Engineer: The target is a DNA-binding protein from Corynebacterium, possibly a single domain of it.

Target sequence: MFHDDALNASSGQLSDRTSTRIRTCVATRERKPDRELLRVVESPEFPGVILPDPKRRMPGRGAWLTPSIDALDLAEQRRAFGRALRVSTTVDAGHVRTYLAENAGPDFCKED

Starting nanobody, numbered sequentially like the target: EVQLVESGGGLVQAGGSLRLSCVASGIAVEDHYLAWYRQPPGNERDWVATIILKITLYADSVKGRFTVSRDNAKNTLYLQMNSLEPEDTATYYCWDYNNAIWGQGTLVTVSS

Here is the predicted structure of the unmutated complex.
Amino acid sequence: MFHDDALNASSGQLSDRTSTRIRTCVATRERKPDRELLRVVESPEFPGVILPDPKRRMPGRGAWLTPSIDALDLAEQRRAFGRALRVSTTVDAGHVRTYLAENAGPDFCKED
Amino acid sequence: EVQLVESGGGLVQAGGSLRLSCVASGIAVEDHYLAWYRQPPGNERDWVATIILKITLYADSVKGRFTVSRDNAKNTLYLQMNSLEPEDTATYYCWDYNNAIWGQGTLVTVSS
């Protein structure tokens, strides 16, 4: 849920000092607050292996994914990880799938 | 200040077992991407194993013989090495991807 209340149209002060950031889901192309998305990164040791980064601590280029199996399937179908992460090899998102199966749901805006 | 301190190395006969420890300070091991690397005499450092979240990854040469784990209460990363071979002789280092920091290393010598 965005912090913008329709009750009070502030004069252009939409960007505040909160940590709300808007990112584009690599699968659906929807723009969402980053707390509603899972950051994923390429493994430093295995080119093409994509890892979940729910605490956003992994260095390097990341991509953002709606945290659902459907979104993951769509990203794989569209080969979205390769383009977003600039991966030149076959993409393996198996670890992301396992993570989502264990943790994902409509309420993935909070990590632990 | 972030520090990683390895211990547990030594001389062991082929076929033996050894457990290495990496005690961290300045970080929580449960929150970081951590790895073991090794440097055989006269060679470059080779990746051994990585632990991130509940995911463990292993180099093919150690898969099935080595197990990486951590103890969050002791803030310690472990490498259990079983069925050791002379080719496992190396200085073993722990690595924190998030801070790009190495430990000082611990020497493992496997005699035939």
């Amino acid at each position: 849920m965005f912090h913008d209340d329709a009750l009070n149209a502030s004069s252009g002060q939409l960007s505040d000092r909160t940590s709300t950031r808007i990112r584009t889901c690599v699968a659906t192309r929807e723009r969402k607050p980053d707390r509603e998305l899972l950051r994923v990164v390429e493994s430093p040791e295995f080119p093409g292996v994509i890892l979940p980064d729910p605490k956003r601590r992994m260095p390097g280029r990341g991509a953002w994914l709606t945290p659902s199996i459907d979104a993951l399937d769509l990203a794989e179908q569209r080969r979205a990880f390769g383009r977003a992460l600039r991966v030149s090899t076959t993409v393996d998102a198996g670890h992301v799938r396992t993570y989502l199966a264990e943790n994902a749901g409509p309420d993935f805006c909070k990590e632990d | 200040e972030v520090q990683l301190v390895e211990s547990g190395g030594g001389l062991v006969q082929a076929g033996g077992s050894l457990r290495l420890s990496c005690v961290a300070s300045g970080i929580a091991v449960e929150d970081h991407y951590l790895a073991w690397y090794r440097q055989p005499p006269g060679n470059e450092r080779d990746w051994v194993a990585t632990i991130i979240l509940k995911i463990t990854l292993y180099a093919d040469s150690v898969k099935g013989r080595f197990t990486v784990s951590r103890d969050n209460a002791k803030n310690t990363l472990y490498l259990q090495m079983n069925s050791l071979e002379p080719e496992d002789t190396a200085t073993y280092y722990c690595w924190d991807y998030n801070n790009a920091i190495w430990g000082q290393g611990t020497l493992v010598t496997v005699s035939s």

Analyst: All structures and binding effects here are computational predictions, with no experimental measurements behind them.

Engineer: What does L53→M in the binder's CDR2 do?

Analyst: It is predicted to weaken binding greatly. Binder L53 rests against target P52, P54 and Y99, and with methionine the complex cannot be modelled reliably. These rings may suit a compact, branched side chain better than a long, flexible one.

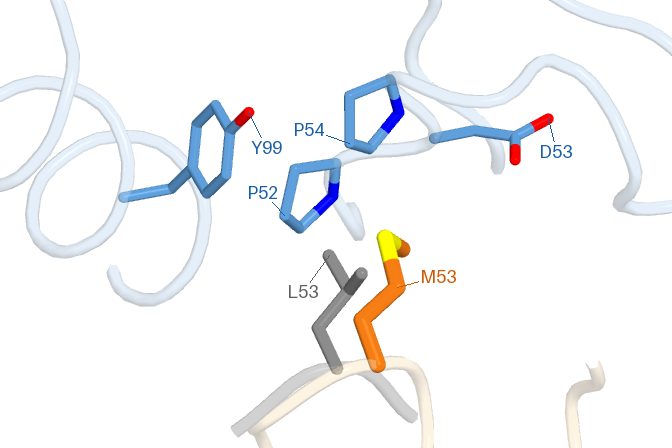
L53→M is overlaid on the parent's pose near target P52, P54 and Y99, with the old side chain gray, the new one orange and target residues blue. These views use one predicted model apiece and draw its polar contacts as dashes; some don't hold up in repeat predictions, and the text doesn't count them.

Engineer: How about Y33→Q in CDR1?

Analyst: That variant is far inferior by the score. Binder Y33 hydrogen-bonds to target D53 and lies against both D53 and M58. Glutamine can also form hydrogen bonds but lacks the broad ring, and the binder's placement becomes uncertain.

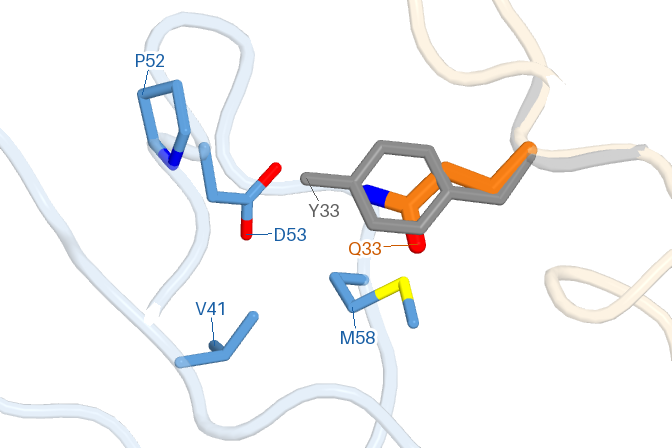
Y33→Q is superimposed on the parent's pose beside target D53 and M58.

Engineer: And Y33→E?

Analyst: Again, binding is predicted to weaken sharply, and no dependable arrangement emerges. Glutamate would put a negative charge where tyrosine meets target D53, which could be repulsive. Neutral glutamine also fares badly, though, so charge is unlikely to be the whole explanation.

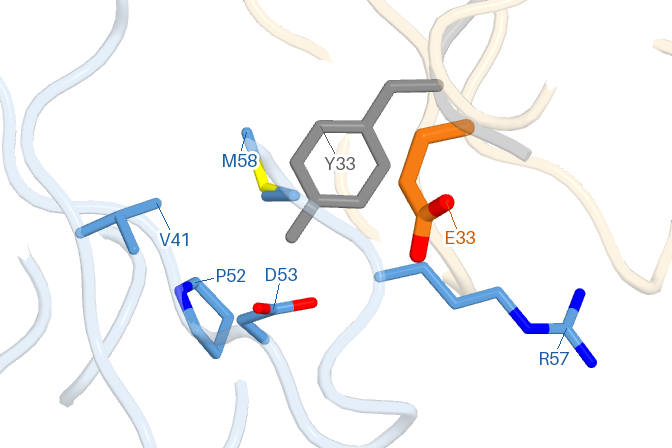
Y33→E is shown with target D53, R57 and M58.

Engineer: What happens with I55→A in CDR2?

Analyst: The variant is inferior by the score. Binder I55 sits against target P52, on a strand, and H95, on a helix. Alanine is probably too short to span them, although the predicted complex is too uncertain to show that.

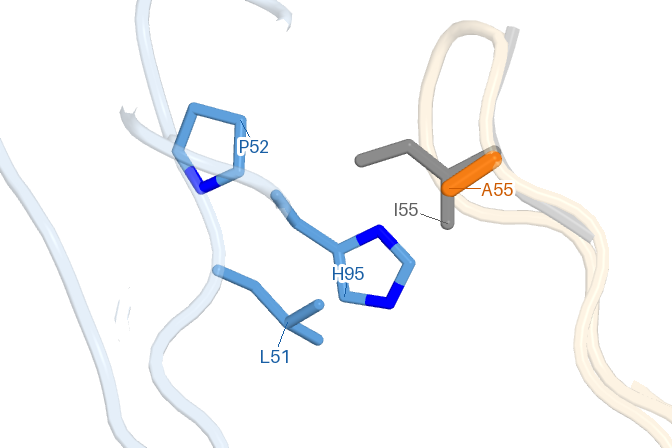
I55→A is laid onto the parent's pose near target L51, P52 and H95.

Engineer: Back in CDR1, what about Y33→L?

Analyst: It is predicted to weaken binding, though less severely than the two polar replacements. Leucine could offer target M58 a nonpolar surface, but it has no hydroxyl for target D53. No trustworthy binding geometry results, and Y33 stays.

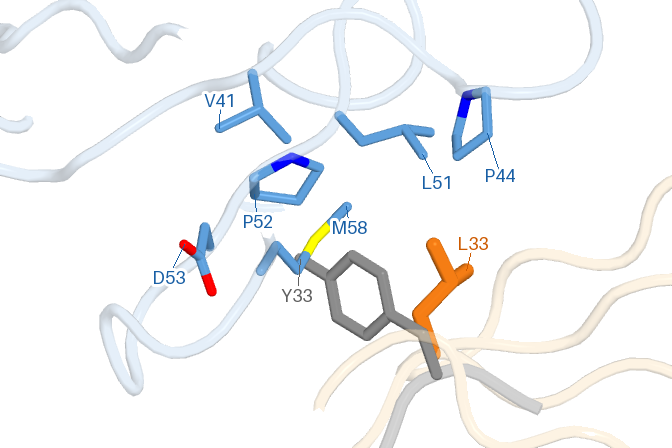
Y33→L appears with target L51, D53 and M58.

Engineer: How does Y97→I in CDR3 compare?

Analyst: By the score, it is far inferior. Binder Y97 lies against the target loop at P44 and E45 and hydrogen-bonds to E45. Isoleucine cannot make that bond and branches close to the backbone, but with the docking left unresolved, the cause is unclear.

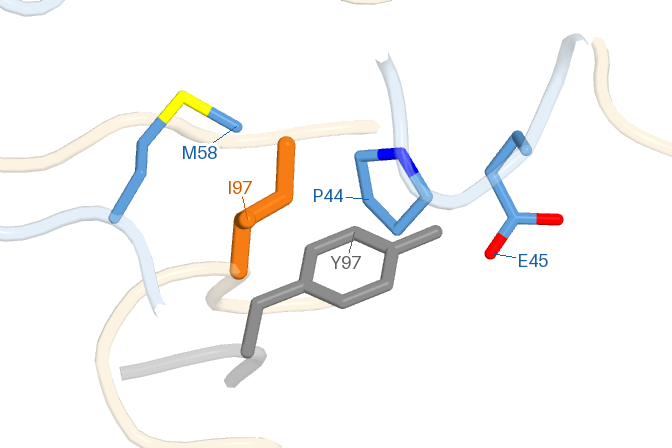
Y97→I is drawn with target P44, E45 and M58.

Engineer: Next door, what does N98→F do?

Analyst: It is predicted to strengthen binding. Binder N98 touches target R57 and hydrogen-bonds to its backbone. Phenylalanine gives up that bond and lies against both K55 and R57 of the target, while binder Y97 loses contact with target P44. Lysine and arginine have hydrocarbon stems that an aromatic ring can cover, which plausibly outweighs the losses. This variant becomes the parent sequence.

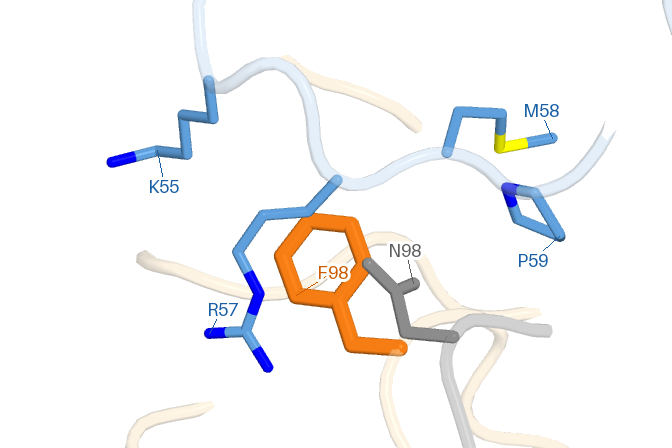
N98→F is shown among target K55, R57, M58 and P59.

Engineer: On that parent, what about L53→G?

Analyst: The result is far inferior by the score. Leucine's contacts with target P52, P54 and Y99 disappear, and glycine makes no lasting ones. It may also loosen CDR2. Together with the methionine result, this suggests that the site needs both nonpolar bulk and a particular shape.

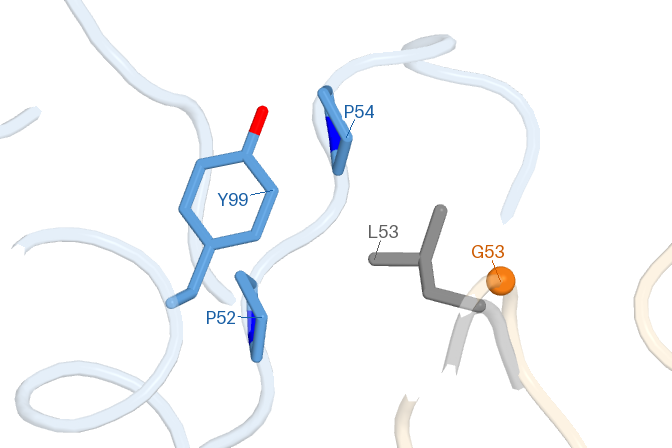
L53→G is pictured with target P52, P54 and Y99.

Engineer: And Y97→M?

Analyst: That mutation is predicted to weaken binding considerably. In this parent, binder Y97 touches target E45 and M58 and hydrogen-bonds to E45. Methionine leaves E45 and settles against target M58 and P59, while binder L57 loses contact with target L51. The new packing apparently does not repay those losses.

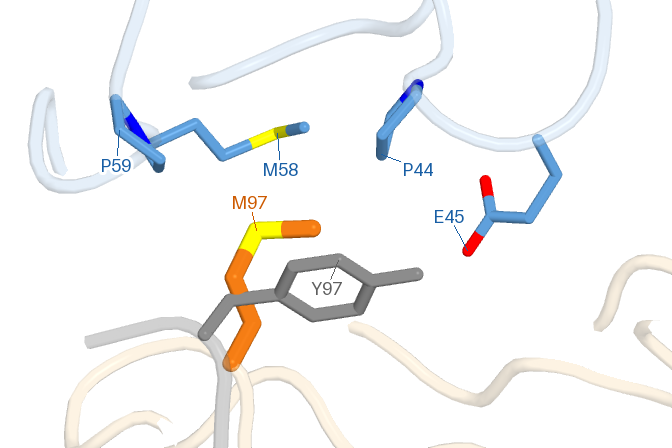
Y97→M is displayed with target P44, E45, M58 and P59.

Engineer: What comes of I55→S?

Analyst: A large weakening of binding is predicted. Isoleucine's packing against target P52 and H95 gives way to a serine that only grazes target H95, T98 and Y99. Binder F98 also shifts from target K55 to M58. As with alanine, a small side chain seems to leave this spot underfilled.

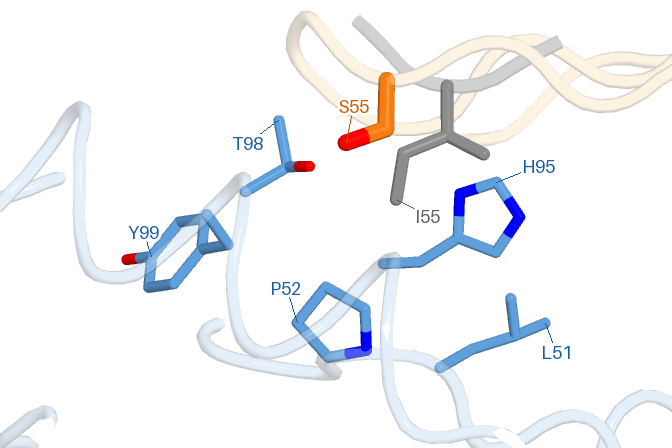
I55→S is shown near target P52, H95, T98 and Y99.

Engineer: How does Y97→L fare?

Analyst: It is superior by the score and joins F98 in the parent sequence. Leucine trades tyrosine's contacts with target E45 for a seat against target M58 and P59. Meanwhile, binder Y33 gives up its hydrogen bond to target D53, forms one to E45, and packs against P44 and E45. Binder F98 loses contact with target K55.

Engineer: Why would leucine differ from methionine?

Analyst: Both touch the same two target residues, so those contacts cannot explain it. Only with leucine does binder Y33 take over the bond to E45, which may be the difference. Isoleucine's poor result, on the earlier parent, also suggests that being nonpolar is not enough.

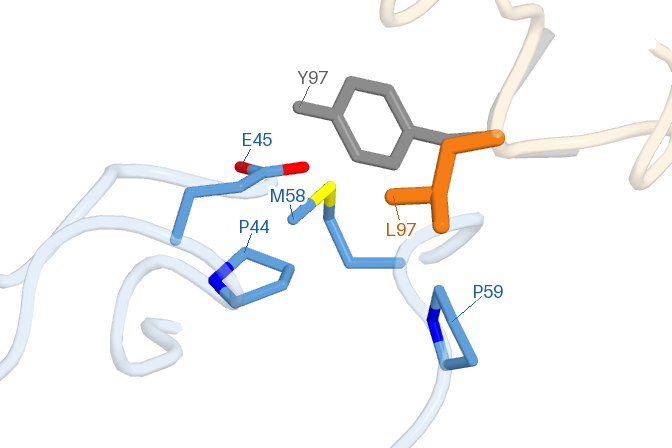
Y97→L is drawn beside target P44, E45, M58 and P59.

Engineer: What about I55→K?

Analyst: By the score, that variant is far inferior. Binder I55 now nestles against target L51, P52 and H95, and with lysine no credible complex is predicted. Lysine has ample length, but its flexibility and charged tip probably suit this largely nonpolar patch poorly.

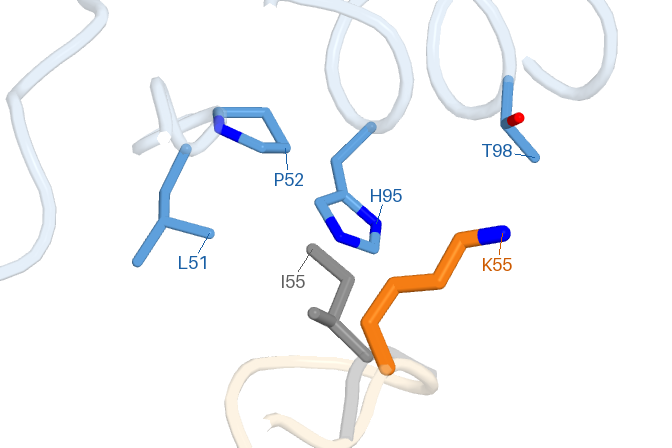
I55→K is overlaid on the parent's pose near target L51, P52 and H95.

Engineer: Also in CDR2, what does I52→Y do?

Analyst: Binding is predicted to strengthen. Binder I52 only brushes target L51 in this parent. Tyrosine hydrogen-bonds to the backbone of target P52 and lies against target M58, so its longer reach appears to give an underused position both a polar and a nonpolar contact. Y52 joins L97 and F98 in the parent sequence.

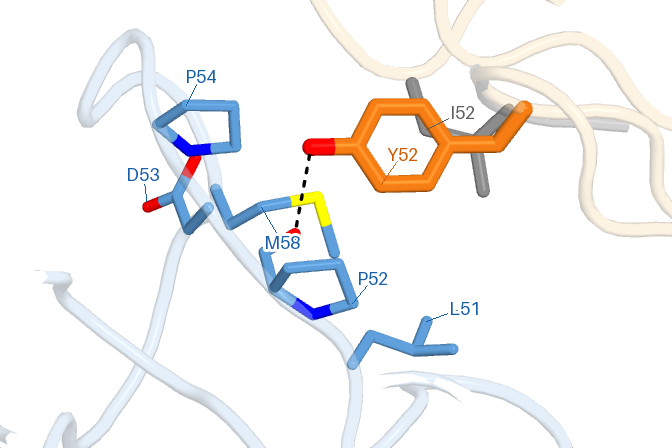
I52→Y is shown with target L51, P52, D53 and M58.

Engineer: With those in place, how is Y33→M?

Analyst: It is far inferior by the score. Binder Y33 now touches target P44, E45, L51 and M58 and hydrogen-bonds to E45, whereas methionine keeps only M58. The binder also loses the salt bridge from its D31 to target K55 and the bond from its Y52 to the target P52 backbone, so the disturbance seems to spread to both CDR1 and CDR2.

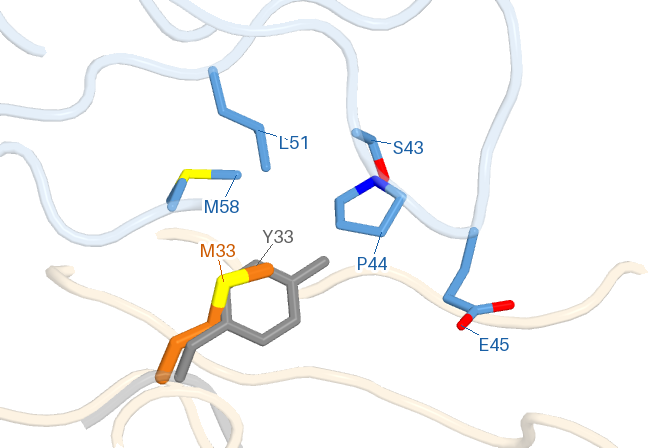
Y33→M appears with target P44, E45, L51 and M58.

Engineer: What is the effect of D31→G in CDR1?

Analyst: Predicted binding is about unchanged, and the parent sequence stays. Glycine drops the salt bridge to target K55 and finds no steady partner, while binder L57 loses contact with target L51. The bridge seems to add little, perhaps because water competes for the two charges.

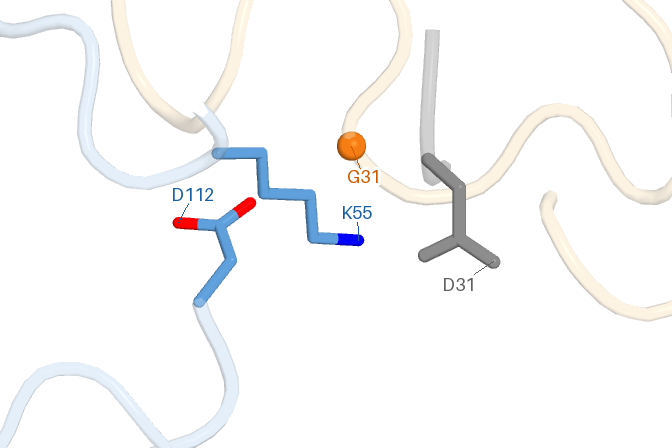
D31→G is pictured with target K55 and D112.

Engineer: And Y33→G?

Analyst: The variant is roughly level by the score, so Y33 is retained. Glycine keeps none of tyrosine's contacts, but other binder residues adjust. Y52 moves its hydrogen bond from the target P52 backbone to target D53, L97 reaches target P44, and N99 hydrogen-bonds to target R57.

Engineer: How does that fit with the other mutations at position 33?

Analyst: Lost tyrosine contacts alone cannot explain their results. Removing the side chain may let the neighbors compensate, while an ill-fitting replacement obstructs them. That is an inference, and only methionine is compared on this same parent.

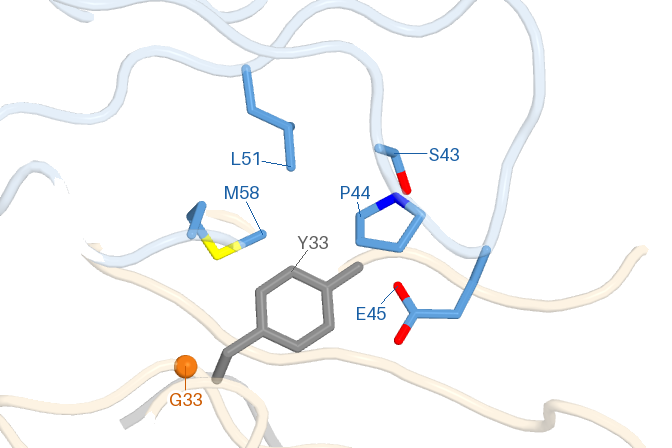
Y33→G is drawn with target P44, E45, L51 and M58.

Engineer: Which design is best overall?

Analyst: The one carrying I52→Y/Y97→L/N98→F. It is far superior to the start by the score, and its interface is predicted with confidence.

Final sequence: EVQLVESGGGLVQAGGSLRLSCVASGIAVEDHYLAWYRQPPGNERDWVATIYLKITLYADSVKGRFTVSRDNAKNTLYLQMNSLEPEDTATYYCWDLFNAIWGQGTLVTVSS

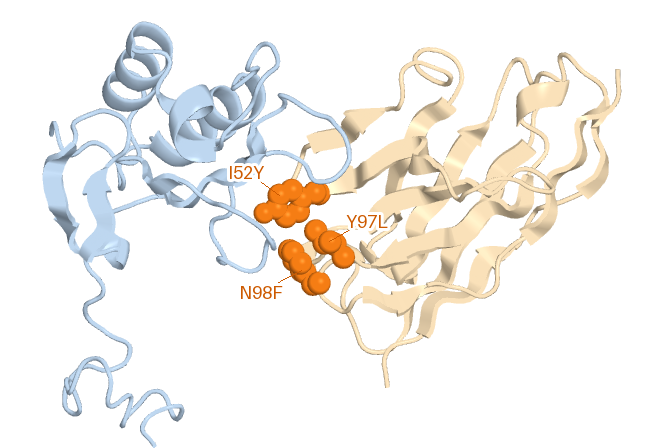
The whole final complex is shown with the target pale blue, the binder pale orange and the side chains that differ from the start as orange spheres.

Engineer: So what does this target want from a binder?

Analyst: The predictions favor well-fitted nonpolar and aromatic side chains, supported by a few hydrogen bonds. In CDR2, they favor leucine at 53 against target P52, P54 and Y99, and isoleucine at 55 against target L51, P52 and H95. Tyrosine at 52 reaches both the target P52 backbone and M58. In CDR3, leucine at 97 and phenylalanine at 98 cover the target loop from R57 to P59.

Target E45 takes hydrogen bonds from binder Y33, Y37 and T50, while binder W47 lies against target E45 and F46, and binder L57 against target V49, L51 and H95. Of these binder positions, only 33 is varied, so the contribution of the rest is untested.

On the binder, the predictions disfavor glycine or methionine at 53, small or charged side chains at 55, and isoleucine or methionine at 97. At 33 they favor tyrosine over glutamine, glutamate, leucine and methionine, although glycine is tolerated in the final design. The salt bridge from binder D31 appears optional, while shape matters greatly, since even similar nonpolar side chains can have opposite effects on predicted binding.